# Pairing a minibinder with a strand of a dCMP deaminase family protein

An exposed β-strand offers backbone hydrogen bonds to a partner, but water satisfies those groups too. A binder has to pair with the strand and also fit the surrounding side chains, which at this site mix hydrocarbon with many charges that are costly to bury. The target is a dCMP deaminase family protein from a Neisseriaceae bacterium, and the binder is a 68-residue miniprotein.

Target sequence: MEYQQKWDQRLLDMAQFVSGWSKDPSTQVGAVIVDEDNRIVSVGYNGFAKKVKDCKNRLNNRDIKYKMIVHGEINAILFANKSTKGCTLYTYPFMPCSNCAPIIINSGIKRVVSYLDNNPRWTESFKLSTEQFSEAEVELILVERKKS

Starting binder: SKKERDEKALDRAVEIFERLKKQGYKEISIRPYGLDDDDPNFEAKVSKKEDVTLEEFKKRFREYLAKN

All structures and binding outcomes here are computed, not measured.

In the starting model, the binder's second strand pairs through F42, A44 and V46 with the backbone of target E144, L142 and L140. Its first strand meets the target's N-terminal helix, and its first helix rests against target L116. Each design is made from the working design, the best one so far. Residues belong to the binder unless marked as the target's.

## The paired strand and its neighbour

The first design makes V46F. Besides pairing with target L140, the valine rests its side chain on target L140 and L142. With this substitution, the complex is predicted to form less readily, so valine stays. F46 touches both leucines and reaches target T130, but the backbone hydrogen bond disappears and Y25 loses target L142. The ring probably needs enough extra room to pry this end of the pairing apart.

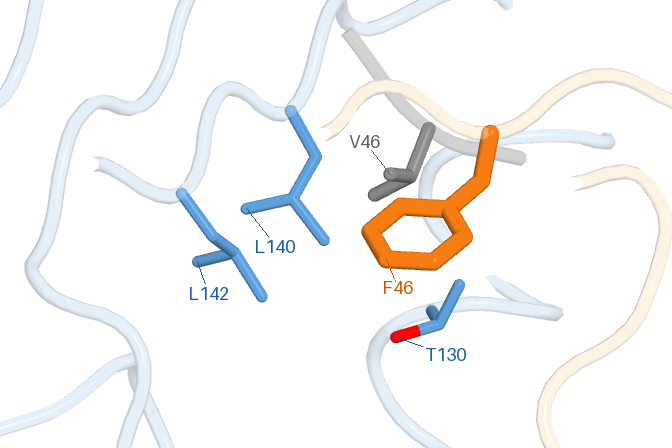
V46F, with the old side chain in gray, the new one in orange, and target T130, L140 and L142 in blue. Dashes in these pictures mark polar contacts in a single prediction; a bond that most other predictions lack is treated as absent in the text.

A44Y changes the middle of the strand, where alanine bonds backbone to backbone with target L142. Under this variant, the modelled interaction is strongly disfavoured, and alanine is kept. No reliable bound arrangement emerges, so there are no new contacts to inspect. The simplest inference is that tyrosine cannot fit while the strands remain paired.

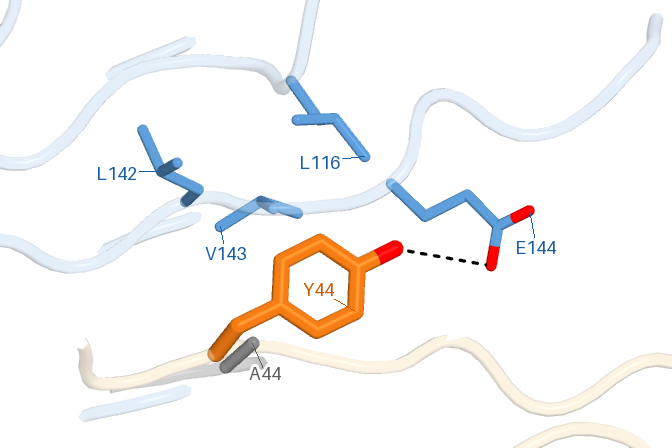
A44Y beside target L116, L142, V143 and E144.

K45L replaces a strand lysine that lies against target E139 and I141 and forms a salt bridge with the glutamate. The prediction classes it as affinity-neutral, and the working design is unchanged. Leucine retains only the packing against target E139. The salt bridge apparently contributes little on balance, as is common for ion pairs open to water.

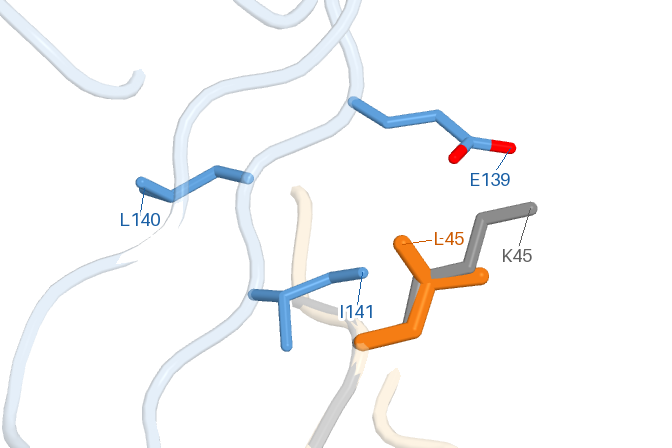
K45L alongside target E139, L140 and I141.

N41T sits at the start of the strand, where asparagine touches target K146 and hydrogen-bonds to it. This variant is expected to bind more tightly than the working design, and takes its place. Threonine keeps the packing, though not the hydrogen bond in this model. Elsewhere, the P32 backbone bonds to target Q5, Y33 reaches target K6 and F42 settles against target E144, while D39 stops packing against target K146. A β-branched residue favours strand geometry, which may help seat the whole sheet.

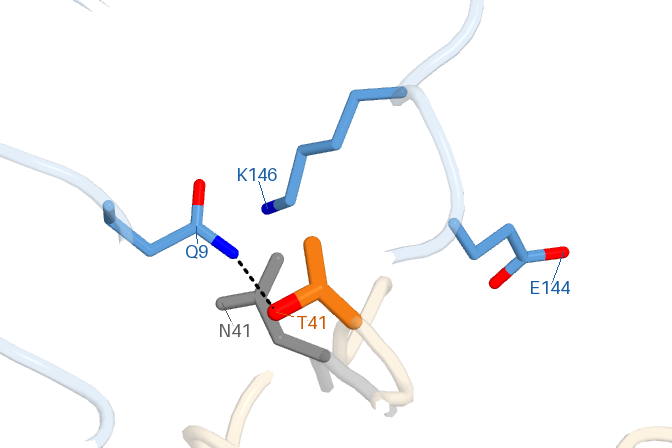
N41T near target Q9, E144 and K146.

S29E alters a serine on the first strand that makes no lasting contact with the target. The resulting binder is predicted to rank alongside the working design, and serine stays. Glutamate finds no partner either, so its charge is probably too remote to matter.

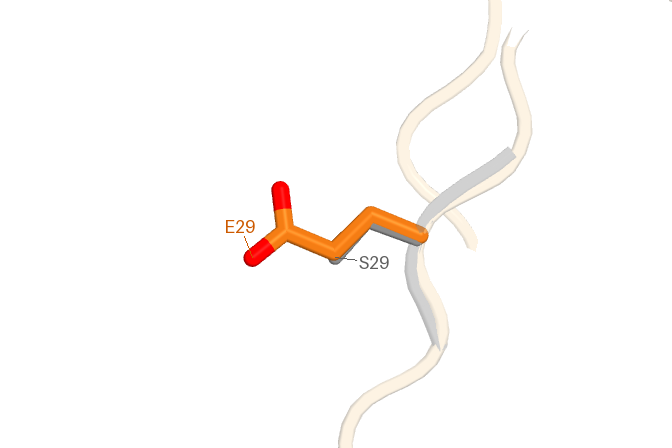
S29E, with no target residue near enough to be drawn.

## The face toward the target's N-terminal helix

The next design combines Q23S, P32G and E43W. Q23, in the first helix, grazes target D117 and N118, and the P32 backbone bonds to target Q5. E43 lies on target Q5, I141 and V143, near the like charge of target D8. The computed outcome is a large loss of binding, and none of the three is kept. S23 touches target W122 and W43 covers the same residues as the glutamate, but positions 31 and 32 both lose their backbone bonds to target Q5. Glycine may loosen the first strand, or tryptophan may be too bulky; this design cannot separate the two.

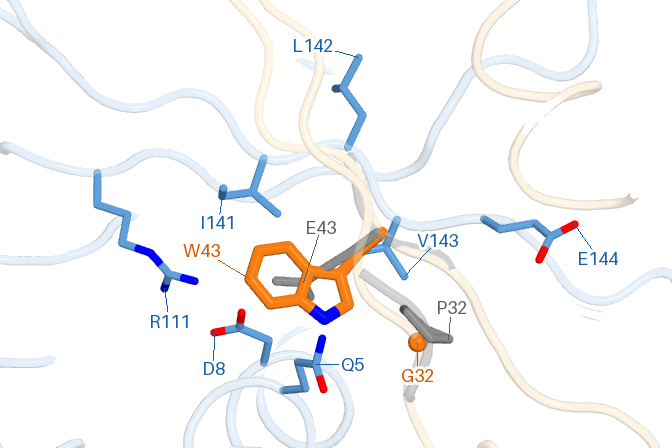
E43W and P32G, with target Q5, D8, I141 and V143 among the surrounding residues.

P32S, Y33F and Y64F also come together. P32 has its bond to target Q5, Y33 lies along target Q5, K6 and Q9, and Y64, in the second helix, has no consistent target contact. The complex is predicted to form far less readily, so the set is dropped. S32 disengages, F33 lies against target E2 and Q5 instead, and F64 remains out of contact. R31 and E43 also lose target Q5. Both designs that remove P32 disturb this region, which suggests a shaping role for the proline without isolating it.

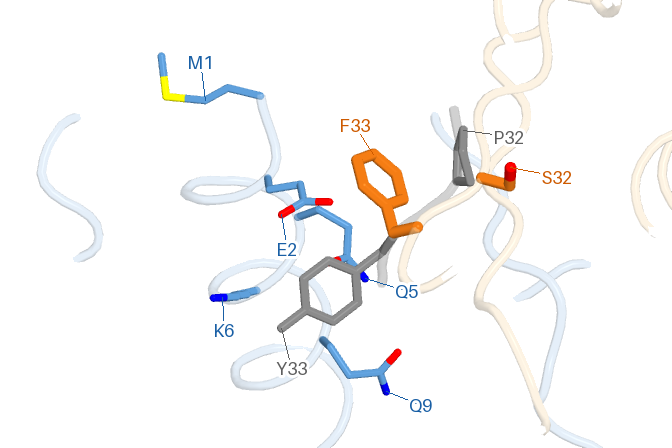
Y33F and P32S facing target M1, E2, Q5, K6 and Q9.

Another design joins R31E, E43F and K48N. The R31 backbone bonds to target Q5, and E43 still sits on target Q5, I141 and V143, close to target D8. K48, in the loop after the paired strand, touches target T130, forms a salt bridge with target E131 and bonds through its backbone to target S134, but lies near the positive target K127. Under this variant, the predicted interaction is favoured, and all three substitutions are carried forward.

F43 spans target Q5, D8, Q9, I141 and V143, bridging helix and strand. E31 touches target M1, and N48 keeps only the backbone bond. R19 gains a hydrogen bond to target N118, while P32 loses its bond to target Q5. Broader packing and relief of like-charge repulsion plausibly explain the gain, though no single substitution can claim it.

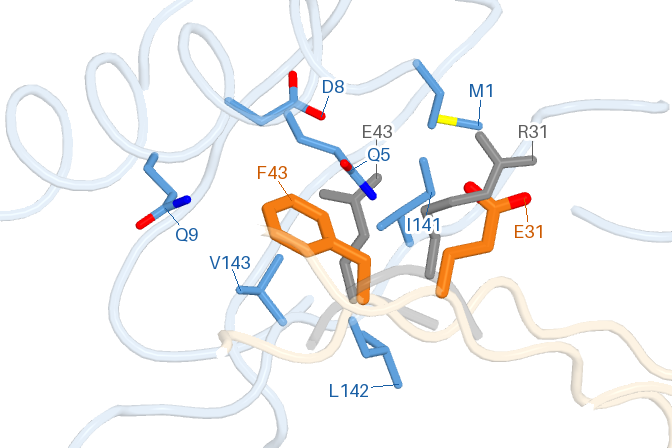
E43F and R31E against target M1, Q5, D8, Q9, I141 and V143.

Y25N, P40F and K45E change two loops and the paired strand. Y25 rests on target T130 and L142, P40 only brushes target E144 and K146, and K45 forms its salt bridge with target E139. The combination is computed to be strongly affinity-reducing and is discarded. The binder has no dependable placement, so contacts cannot explain the result. Losing the tyrosine ring, crowding the proline's loop and setting a glutamate against target E139 are all possible causes.

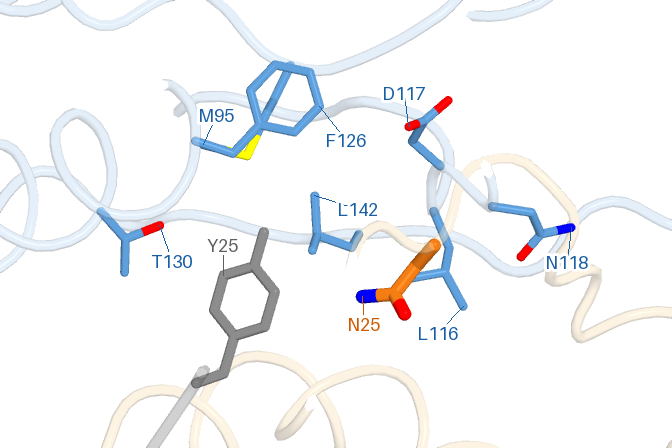
Y25N, with the variant laid onto the earlier design's pose, near target L116, F126, T130 and L142.

F43L changes only the residue that spans target Q5, D8, Q9, I141 and V143. The variant is expected to bind much less tightly than the working design, which keeps its phenylalanine. Leucine holds target Q5, I141 and V143 but misses target D8 and Q9, and Y33 loses target Q9 too. Hydrophobicity alone seems insufficient here: the longer, flat ring probably fills the space up to the helix in a way that leucine cannot.

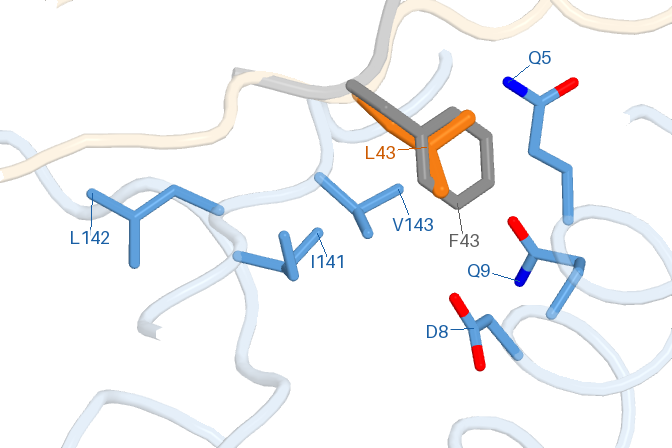
F43L amid target Q5, D8, Q9, I141 and V143.

## The polar rim and the second strand

R12K shortens a residue of the first helix that forms a salt bridge with target E144. The binder is predicted to rank level with the working design, so arginine remains. Lysine keeps the bridge and also packs against that glutamate, while R19 loses its bond to target N118. Either positive side chain appears to serve.

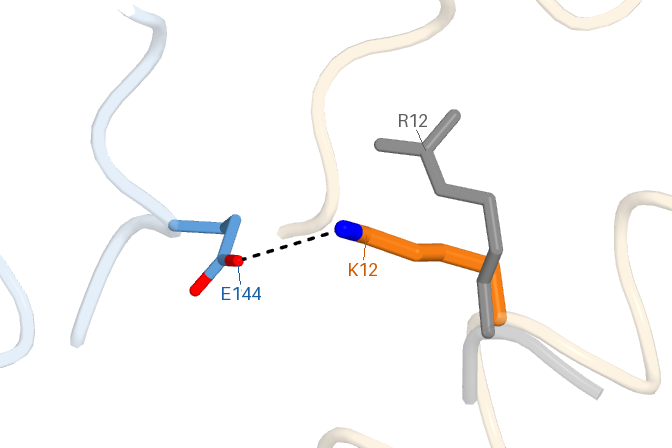
R12K opposite target E144.

D39K reverses the charge of a loop residue that touches target K146 and bonds to it through the backbone. The modelled outcome is no real change in binding, and the substitution is not adopted. K39 has no persistent target contact, which suggests that the aspartate's contacts near the target's C-terminus are worth little.

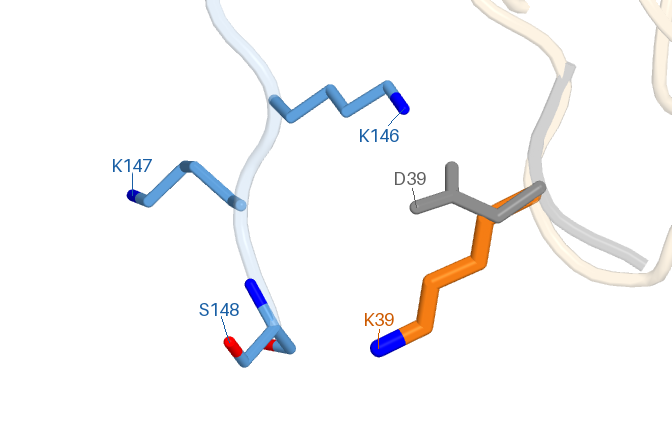
D39K near target K146, K147 and S148.

F43Y adds a hydroxyl to the ring lying among target Q5, D8, Q9, I141 and V143. The complex is predicted to form less readily, and phenylalanine stays. Tyrosine hydrogen-bonds to target Q9 and to the backbone of target Q5, yet neither it nor Y33 now packs against target Q9. The new bonds may fail to repay the cost of stripping water from the hydroxyl and disturbing that packing.

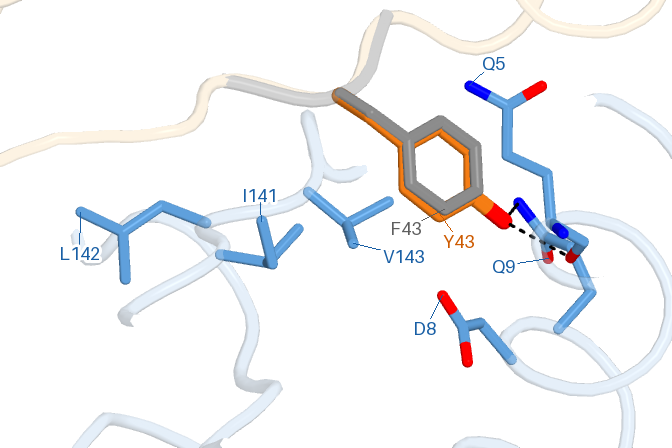
F43Y among target Q5, D8, Q9, I141 and V143.

F42I changes the adjacent residue, which pairs with the backbone of target E144 and leans against it. The computed interaction is essentially unaffected, and F42 is retained. Isoleucine preserves both contacts. Around it, gains and losses seem to balance: Q23 and E31 gain bonds to target N118 and Q5, while I16 and R19 lose target E144 and N118. Position 42 probably needs to support the pairing more than it needs a ring.

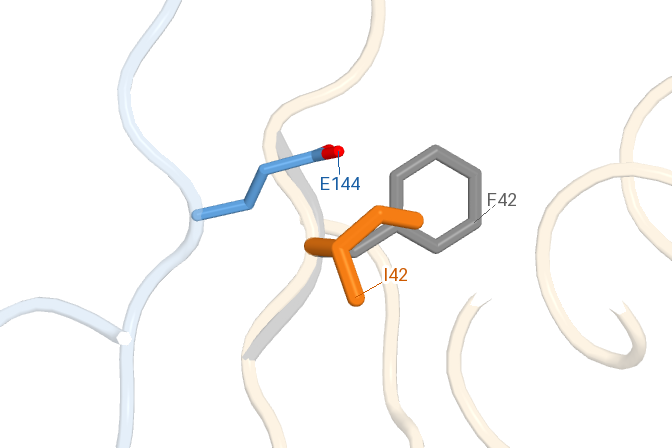
F42I beside target E144.

K49R replaces a loop lysine that touches target S134. It is classed as affinity-neutral in the prediction, so lysine stays. Arginine hydrogen-bonds to the backbone of target S134, while R19 loses target N118 and E31 loses target M1. This looks like an exchange of peripheral contacts of similar value.

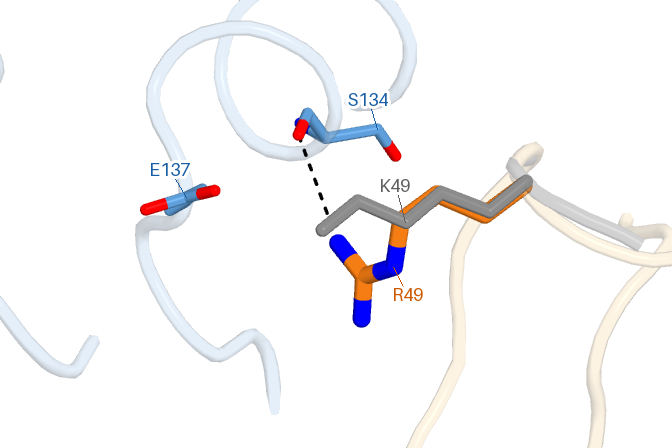
K49R near target S134 and E137.

## The binder's first helix and nearby positions

R19L replaces an arginine of the first helix that hydrogen-bonds to target N118. The variant is expected to bind more tightly and becomes the working design. Leucine only skims target L116 and N118, so direct contact does not readily explain the gain. Farther away, the backbones of E31 and G34 bond to target Q5 and E2, and D39 forms a salt bridge with target K146, while I16 leaves target E144. Removing a long, charged side chain may let the binder settle more comfortably.

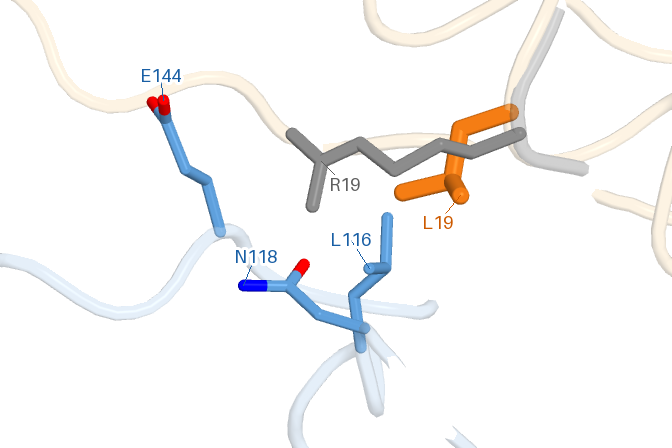
R19L with target L116, N118 and E144.

R12K returns in this new background, where arginine still forms its salt bridge with target E144. The binder again ranks alongside the working design in predicted binding, and R12 stays. Lysine preserves the bridge, although T41 loses a hydrogen bond that it now makes to target K146. The two cations again look interchangeable.

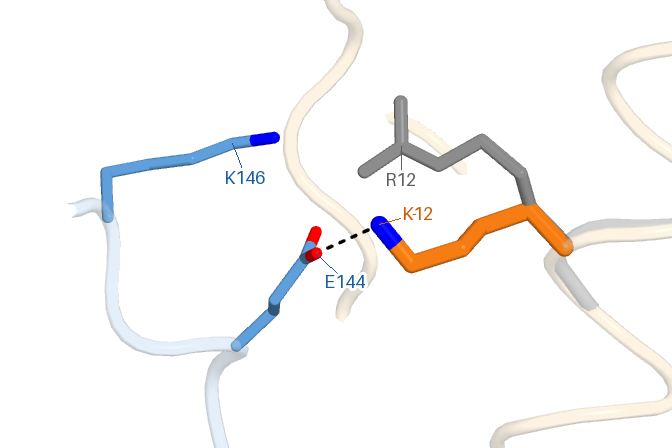
R12K with target E144 and K146.

P40A changes the proline just before the paired strand, which has only glancing contact with target E144 and K146. The predicted outcome is a loss of binding, so proline is kept. Alanine's own contacts are just as faint, but Y33 and F43 both lose target Q9, while I16 regains target E144. The proline probably acts indirectly, restraining the loop that positions the sheet.

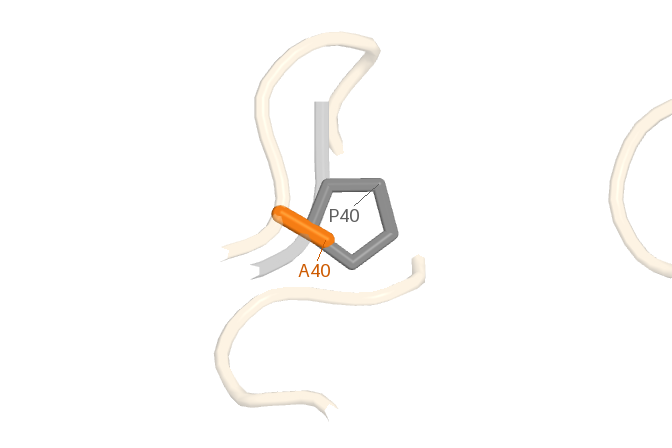
P40A, with no target residue close enough to appear.

L20F, E31F and F42L alter the first helix and both strands. L20 rests on target L116, the E31 backbone bonds to target Q5, and F42 pairs with and lies against target E144. The complex is predicted to form far less readily, and the working design stands. F20 touches target L116 and L142, F31 touches target M1 in place of the backbone bond, and L42 keeps its predecessor's contacts. Y25 trades target L142 for target K127, while Q23 and G34 lose their bonds to target D117 and E2. F20 may be displacing Y25, but the three substitutions cannot be judged separately.

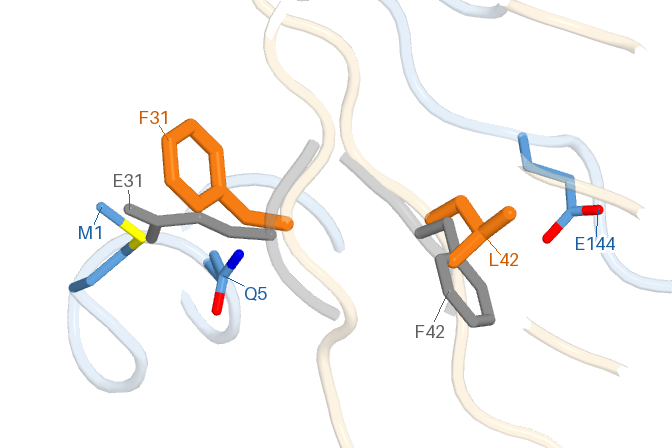
F42L and E31F near target M1, Q5 and E144.

## The interface as a whole

The best design overall carries R19L, R31E, N41T, E43F and K48N. It is predicted to bind far better than the starting binder, and its interface is modelled with confidence.

Final binder: SKKERDEKALDRAVEIFELLKKQGYKEISIEPYGLDDDDPTFFAKVSNKEDVTLEEFKKRFREYLAKN

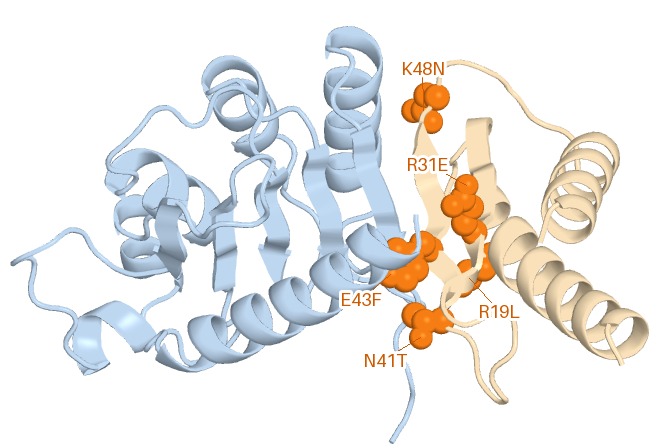
The final complex, with the target in pale blue, the binder in pale orange, and the side chains that differ from the start as orange spheres.

The predictions favour an undisturbed pairing of positions 42, 44 and 46 with target E144, L142 and L140. Small side chains suit the middle and end of that strand, with alanine at 44 and valine at 46 preferred to the aromatics tried. Position 42 accepts phenylalanine or isoleucine, and threonine is preferred to asparagine at 41. The clearest side-chain preference is at 43, where phenylalanine bridges the target's strand and N-terminal helix and outperforms both leucine and tyrosine.

Around this core, the favoured models keep Y33 along the target helix, Y25 on target T130 and L142, and L20 on target L116, although none of the three is changed alone. They prefer leucine to arginine at 19, and proline at 40 and possibly at 32. The rim is more permissive: either lysine or arginine serves at 12 and 49, and the original charges at 39 and 45 are dispensable. The predictions argue against crowding the paired strand, loosening the loop that leads into it, and trading close packing on the target helix for extra hydrogen bonds.